The binder covers a mostly helical surface of the regulatory protein GemA from Bacillales, where aromatic and leucine side chains lie among lysines, arginines and a few glutamates. All structures here are computed rather than measured, as is every verdict on whether a change strengthens, weakens or preserves binding.

Target sequence: MTVVKKIWAIARDIGMEREDIYSVLLRETGKDSMRKCSQKELERVLLSLRAVQGHRDARSNKATKKQLWKIEQLEQQLNWQSEPQRLQGFLKKYYKVERVEWLTSKQAWRLIESLKKLLEKENSNG

Starting minibinder, 63 residues: SEELMTDDEKKLVKYTLLSTMDSFDPSDEDKKKIQELLDSPNATVKEAHELMKYLGKKYFENQ

The two are predicted to dock like this:
């Protein structure tokens, strides 16, 4: 898997929007496009994102408003809004939380990544 | 006689584990654990929860 794909995967995990990733890219490399970056520059961005992933949980335990909004949008795109017990039941069994608002920011990002991947597969397989 | 995953739960667990592989490039041993669960037709809720908890702790919570 390419470094660029890893960068986007981690960005989704930590709940960064596209704008946030380009801000990180500009800060770390001085460039506004990953295509302009060397492999070494991309690995520096990847390392920076992995560090954010590892440290953020000590400072903020709760899912952000952006993450909660994104989870809601993904539920709507999956057509799950009429069956709210699907997500709630999964969270209870596998994340051991009763409400989506009780997820940590790490857990929320992980859930978002899972839902995005599920949505991609549902759309491509019919 | 442990609880089995529903089809919807299997999909969510599958894509949680696959996104972990994409996000962290886990060790060869951990990749093997992931693949073994994905290949198991009768994986239980407990087995999936324990693997997800282990990977979350090791790769997300920095242990």
């Amino acid at each position: 898997m390419t470094v660029v794909k890893k960068i986007w995967a981690i960005a989704r995990d930590i709940g960064m929007e596209r704008e946030d990733i380009y801000s990180v890219l500009l800060r770390e490399t001085g460039k506004d496009s990953m295509r302009k970056c060397s492999q070494k520059e991309l690995e520096r961005v990847l390392l920076s994102l992995r560090a954010v992933q590892g440290h953020r949980d000590a400072r903020s335990n709760k899912a952000t408003k952006k993450q909660l909004w994104k989870i809601e949008q993904l539920e709507q795109q999956l057509n799950w809004q009429s069956e709210p017990q699907r997500l709630q039941g999964f969270l209870k069994k596998y994340y051991k939380v009763e409400r989506v608002e009780w997820l940590t920011s790490k857990q929320a990002w992980r859930l978002i990544e899972s839902l995005k991947k599920l949505l991609e597969k549902e759309n491509s397989n019919g | 006689s442990e609880e089995l995953m529903t089809d919807d739960e299997k999909k969510l667990v599958k894509y949680t584990l696959l996104s972990t592989m994409d996000s962290f490039d886990p060790s060869d041993e951990d990749k093997k654990k992931i693949q073994e669960l994905l290949d198991s037709p009768n994986a239980t809720v407990k087995e999936a929860h324990e693997l997800m908890k282990y990977l979350g702790k090791k790769y997300f919570e920095n242990q």

Binder helix 1 runs along target Phe90, Tyr94 and the stretch from Arg110 to Glu122, while helix 3 meets target Tyr94, Tyr95, Trp109 and Arg110. Each step changes binder residues in the reference, meaning the best design so far.

Step 1. Lys11→Asn + Met52→Thr + Phe60→Leu, computed against the starting design, comes out negative for binding. In the reference, binder Lys11 pairs with target Glu122 and touches Leu118, Met52 lies against target Tyr94 and Tyr95, and Phe60 rests on target Trp109 and Arg110. The variant cannot be placed reliably. Lost charge and smaller side chains could both matter, but no single change can be blamed.

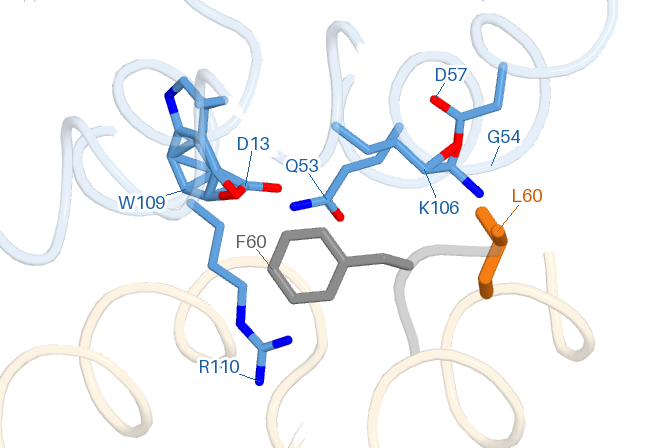
Phe60→Leu overlaid on the earlier pose, with the old side chain gray, the new one orange, and target residues including Lys106, Trp109 and Arg110 blue. Dashes in these pictures mark polar contacts in a single prediction; the text goes by what most predictions agree on, which may be fewer bonds.

Step 2. With Phe60→Tyr, the binder is predicted to hold the target far more firmly. Both rings, near the end of helix 3, sit against target Trp109 and Arg110. The added hydroxyl may suit the polar surroundings of the arginine, although no new hydrogen bond appears to explain so large a gain. This variant becomes the reference.

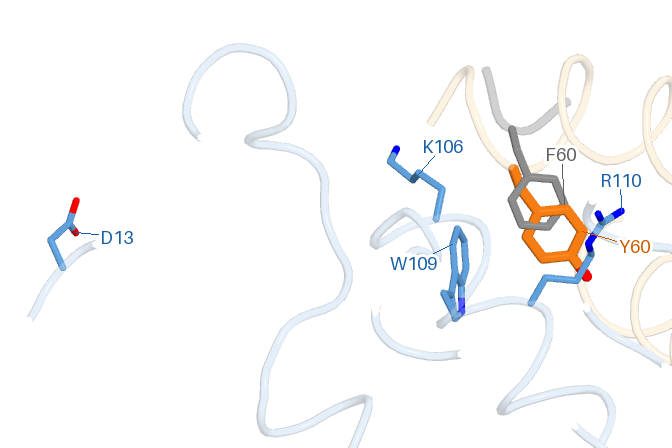
Phe60→Tyr beside target Lys106, Trp109 and Arg110.

Step 3. In the presence of Glu3→Ser, modelled binding appears greatly diminished. Glu3, in the binder's opening loop, forms a salt bridge with target Lys93 in the reference. Serine is short and neutral, so losing that attraction is a plausible cause, but there is no trustworthy model of the variant complex to confirm it.

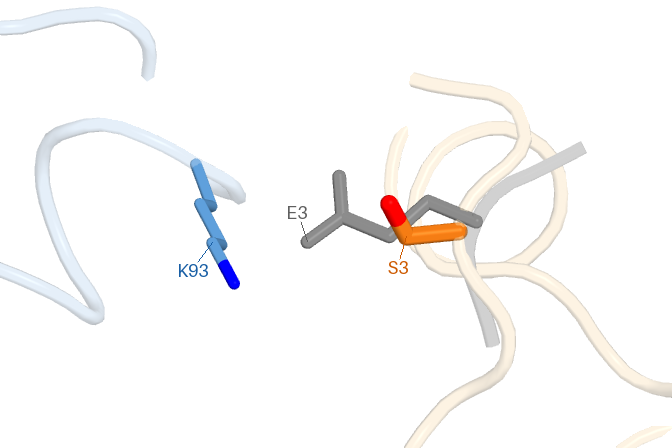
Glu3→Ser overlaid on the earlier pose, with target Lys93.

Step 4. Judged against the reference, the Tyr15→Phe variant's predicted hold is much looser. Tyr15 on helix 1 lies across target Lys117, Leu118 and Lys121, and with phenylalanine the binder's placement becomes uncertain. Only the hydroxyl is removed, which suggests that a polar ring tip is valuable between the two lysines.

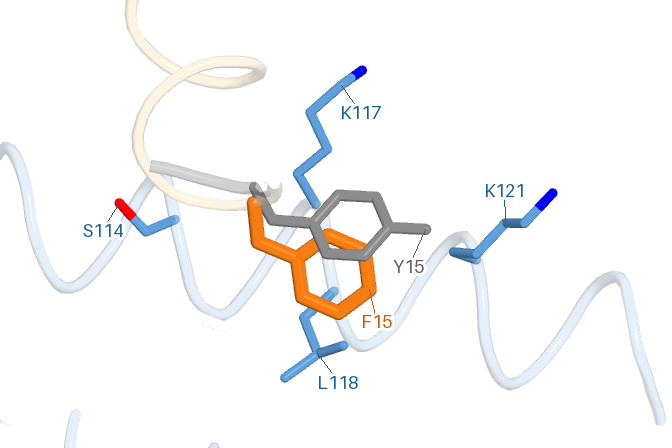
Tyr15→Phe on the earlier pose, near target Lys117, Leu118 and Lys121.

Step 5. Relative to the reference, Met5→Trp + Asp8→Glu + His49→Asp is expected to bind far worse. Beforehand, binder Met5 touches target Tyr94, Asp8 pairs with target Arg86, and His49 hydrogen-bonds to the backbone of target Tyr94 while leaning on it and Lys96. No dependable arrangement emerges afterward. Disruption around Tyr94 is one reading, but the three effects cannot be separated.

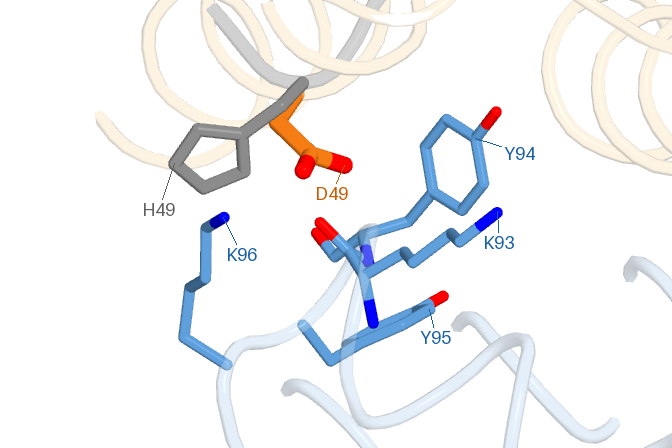
His49→Asp on the earlier pose, with target Lys93, Tyr94, Tyr95 and Lys96.

Step 6. Computing Val13→Leu against the reference gives a strongly negative outcome for binding. Val13 on helix 1 nestles against target Phe90 and Tyr94. Leucine is also hydrophobic but reaches farther, so it may overfill a snug space. This remains an inference, since the variant finds no convincing position on the target.

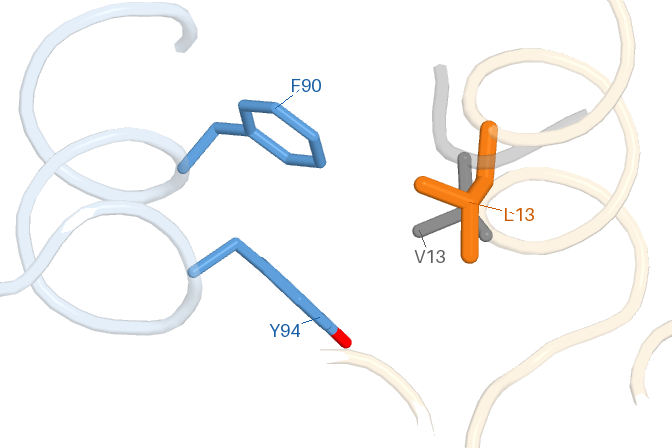
Val13→Leu on the earlier pose, facing target Phe90 and Tyr94.

Step 7. With Met52→Gln, the modelled binder holds the target much less firmly. Met52 on helix 3 contacts target Tyr94 and Tyr95, and its backbone hydrogen-bonds to target Arg110. The variant's geometry is unresolved. Glutamine has a similar length, so the likely trouble is a polar amide where the aromatic rings favor a nonpolar thioether.

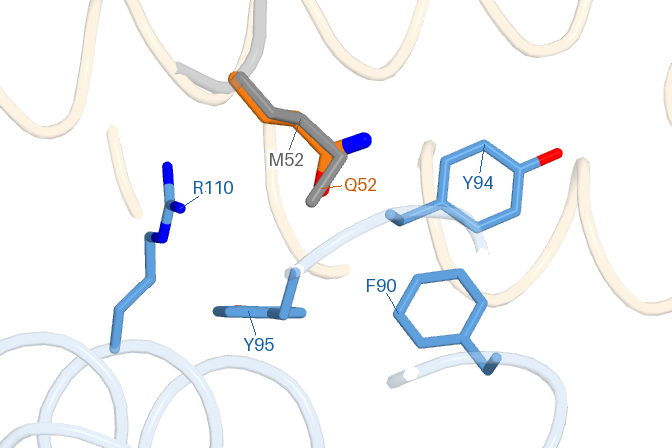
Met52→Gln on the earlier pose, among target Phe90, Tyr94, Tyr95 and Arg110.

Step 8. With Tyr15→Arg present, computed binding appears sharply diminished. The ring that covers target Leu118 is gone, and a positive charge would sit near target Lys117 and Lys121, though the new contacts cannot be established. Together with step 4, this suggests that the site prefers both the ring and the hydroxyl of tyrosine.

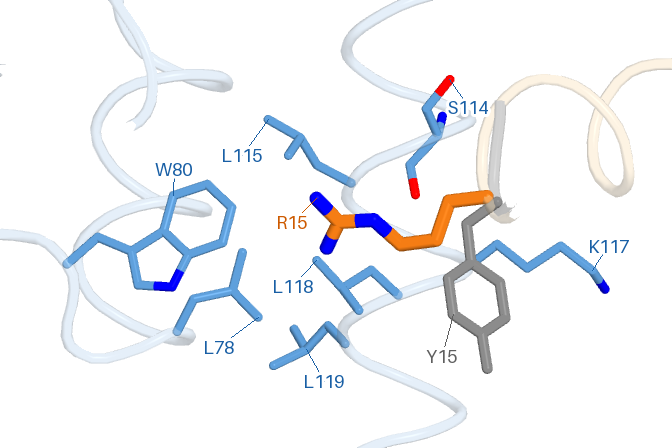
Tyr15→Arg on the earlier pose, with target Trp80, Ser114, Lys117 and Leu118.

Step 9. Compared with the reference, the Lys53→Glu variant's predicted hold is firmer. Lys53 on helix 3 has no lasting contact with the target, and Glu53 only grazes target Tyr94. Next door, binder Met52 gains packing against target Arg110. No salt bridge forms, so the benefit may come from a better overall charge match to this basic surface. Glu53 joins Tyr60 in the reference.

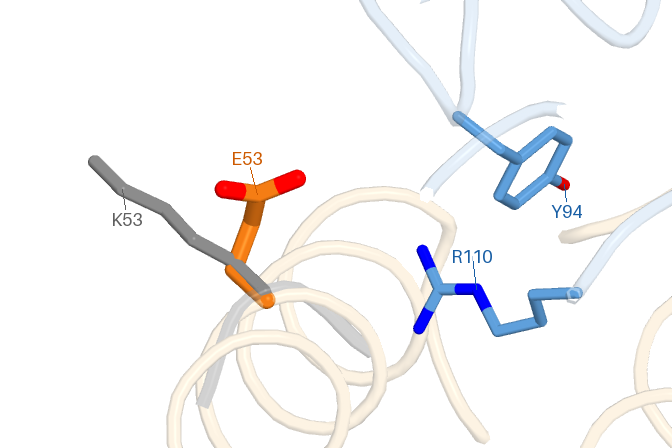
Lys53→Glu with target Tyr94 and Arg110.

Step 10. Relative to the reference, Glu9→Asp is expected to bind about the same. The shorter acid on helix 1 keeps the salt bridge to target Lys93 and both the hydrogen bond and packing with Tyr94, but no longer lies along Lys93. Binder Leu12 trades target Trp80 for Ser114 and Leu115, Asp8 settles against target Arg86, and Met52 loses its packing with target Arg110. These shifts seem to cancel, and the reference stands.

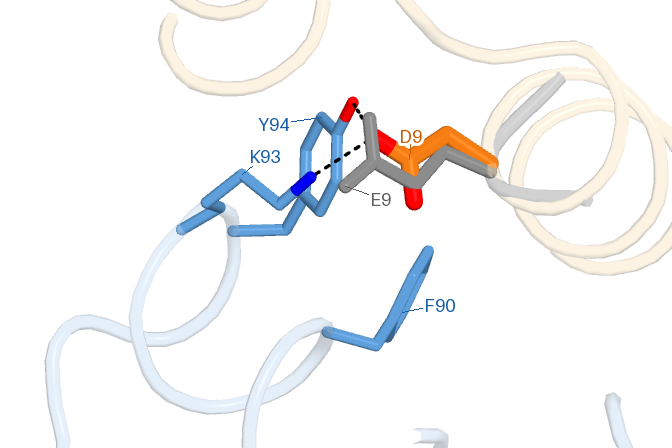
Glu9→Asp near target Phe90, Lys93 and Tyr94, with the old binder overlaid on the new pose.

Step 11. Glu61→Asp, computed against the reference, is essentially flat for binding. Either acid at this end of helix 3 only brushes target Lys106, so length probably matters little. Glu61 stays.

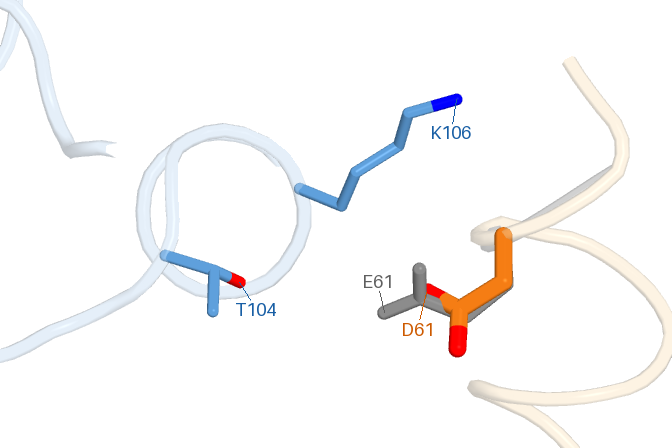
Glu61→Asp beside target Thr104 and Lys106.

Step 12. With Glu3→Asp + Asp22→Thr + Tyr60→Pro, the binder is predicted to hold the target far less firmly. Positions 3 and 22 lose their salt bridges to target Lys93 and Lys117, and Pro60 meets target Lys106 instead of Trp109 and Arg110. The hydrogen bond from binder Thr16 to target Ser114 also goes, as does some packing by binder Ser19 and Met52. Proline may distort helix 3, but any of these changes could contribute.

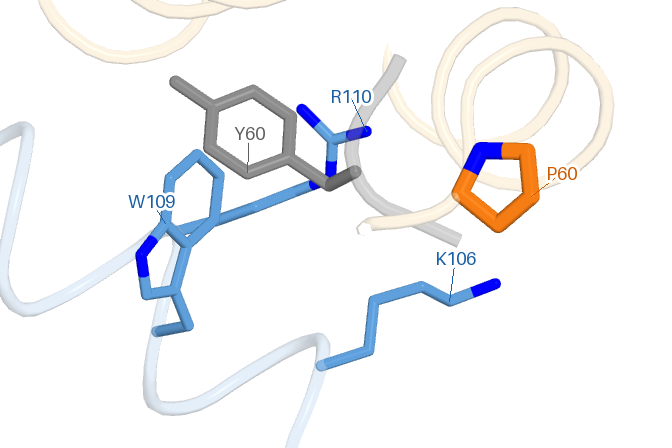
Tyr60→Pro with target Lys106, Trp109 and Arg110.

Step 13. In the presence of Glu9→Asp + Pro26→Val + Ser40→Asn, modelled binding appears enhanced. Asp9 again bonds to target Lys93 and Tyr94, and binder Leu12 again moves from target Trp80 to Ser114 and Leu115, while binder Lys11 leaves target Leu118. Loop positions 26 and 40 make no consistent target contact before or after. Since Asp9 alone is neutral, the loop changes presumably contribute, though the contacts do not show how. All three enter the reference.

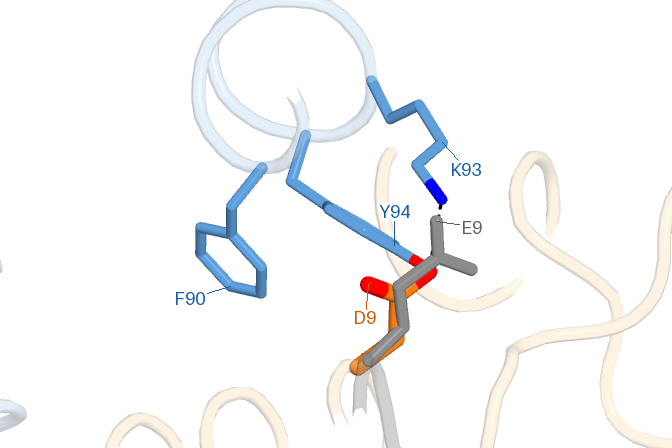
Glu9→Asp beside target Phe90, Lys93 and Tyr94.

Step 14. Judged against the reference, the Asp22→Glu variant's computed hold is neither noticeably firmer nor looser. The salt bridge from helix 1 to target Lys117 survives, while binder Leu18 and Ser19 lose packing against target Lys117 and Glu113, respectively. Charge seems to matter more than length here, and Asp22 is retained.

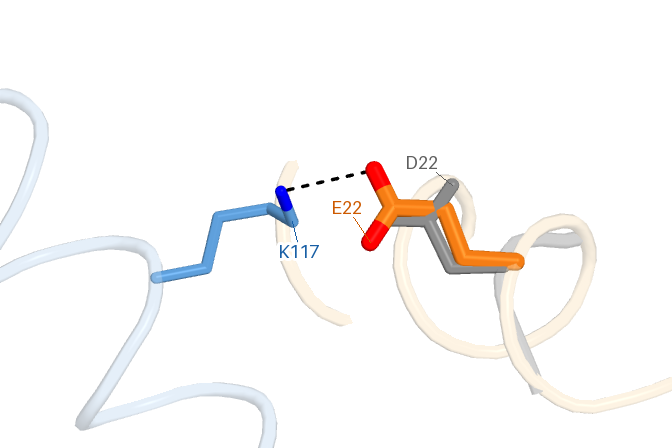
Asp22→Glu with target Lys117.

Step 15. Relative to the reference, Met21→Val + Glu36→Ala + Gly56→Asp is predicted to bind far worse. Gly56 on helix 3 scarcely meets target Arg110, whereas Asp56 presses against it and forms a salt bridge, and binder Met52 loses its packing there. Positions 21 and 36 stay out of steady contact. Asp56 may divert the arginine, or the other changes may unsettle the binder's fold. The new salt bridge evidently does not ensure a gain.

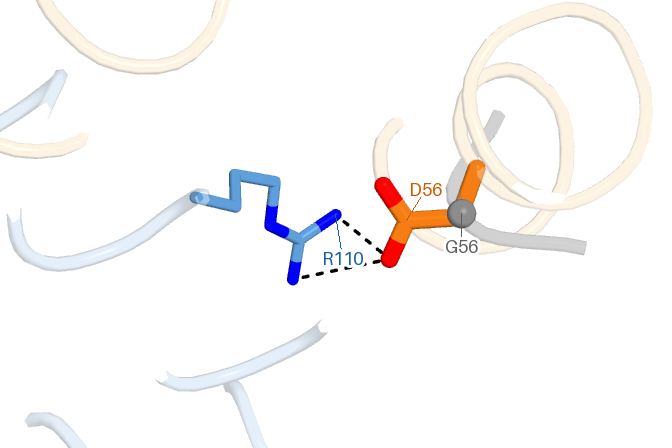
Gly56→Asp with target Arg110.

Step 16. Computed against the reference, Ser19→Pro is strongly negative for binding. Ser19 touches target Glu113 and hydrogen-bonds to its backbone. Proline has neither a hydroxyl nor a backbone amide hydrogen, so it probably removes that bond and bends helix 1. The variant yields no reliable complex to inspect and is dropped.

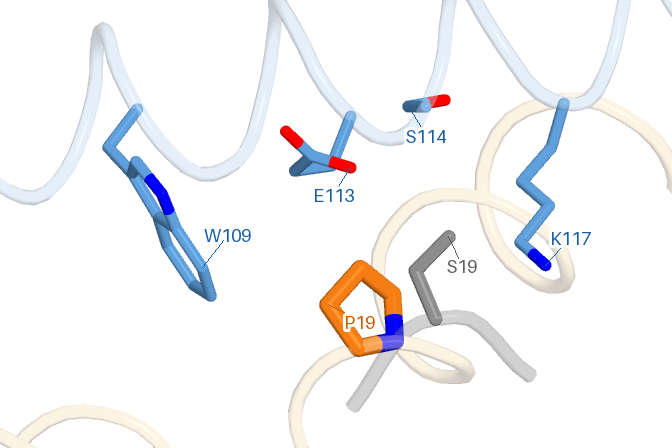
Ser19→Pro on the earlier pose, with target Trp109, Glu113, Ser114 and Lys117.

The best design in the series is the step 13 variant, carrying Glu9→Asp + Pro26→Val + Ser40→Asn + Lys53→Glu + Phe60→Tyr. It is predicted to bind far better than the start, and its interface is modelled with confidence.

Final sequence: SEELMTDDDKKLVKYTLLSTMDSFDVSDEDKKKIQELLDNPNATVKEAHELMEYLGKKYYENQ

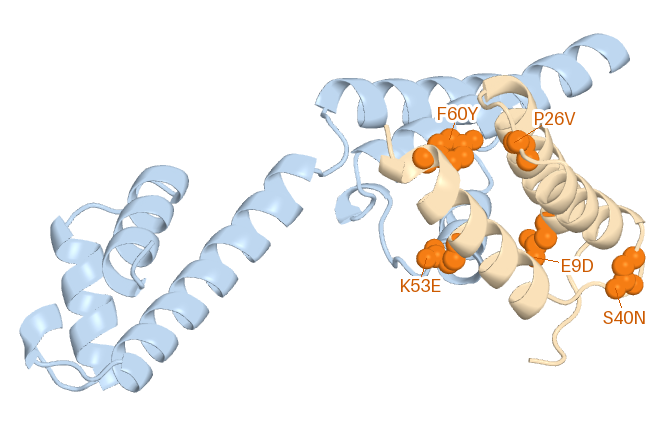
The whole final complex, with the target pale blue, the binder pale orange, and side chains that differ from the start as orange spheres.

The predictions favor a binder with closely fitted nonpolar side chains on the target's aromatic patch: Leu12 and Val13 against target Phe90, and Val13 and Met52 against target Tyr94. They prefer tyrosine to phenylalanine at binder position 15, over target Lys117, Leu118 and Lys121, and at position 60, against target Trp109 and Arg110. Binder Thr16, Ser19 and His49 supply hydrogen bonds in the model.

Around this core, the predictions favor acids facing the basic target. Binder Asp8 pairs with target Arg86, either acid serves at positions 9 and 22 opposite target Lys93 and Lys117, and glutamate outranks lysine at 53. Binder Glu3 also looks worth keeping, although its salt bridge is absent from the final model. The predictions argue against extra bulk at binder position 13, a polar amide at 52, a positive charge at 15, and proline within the contacting helices.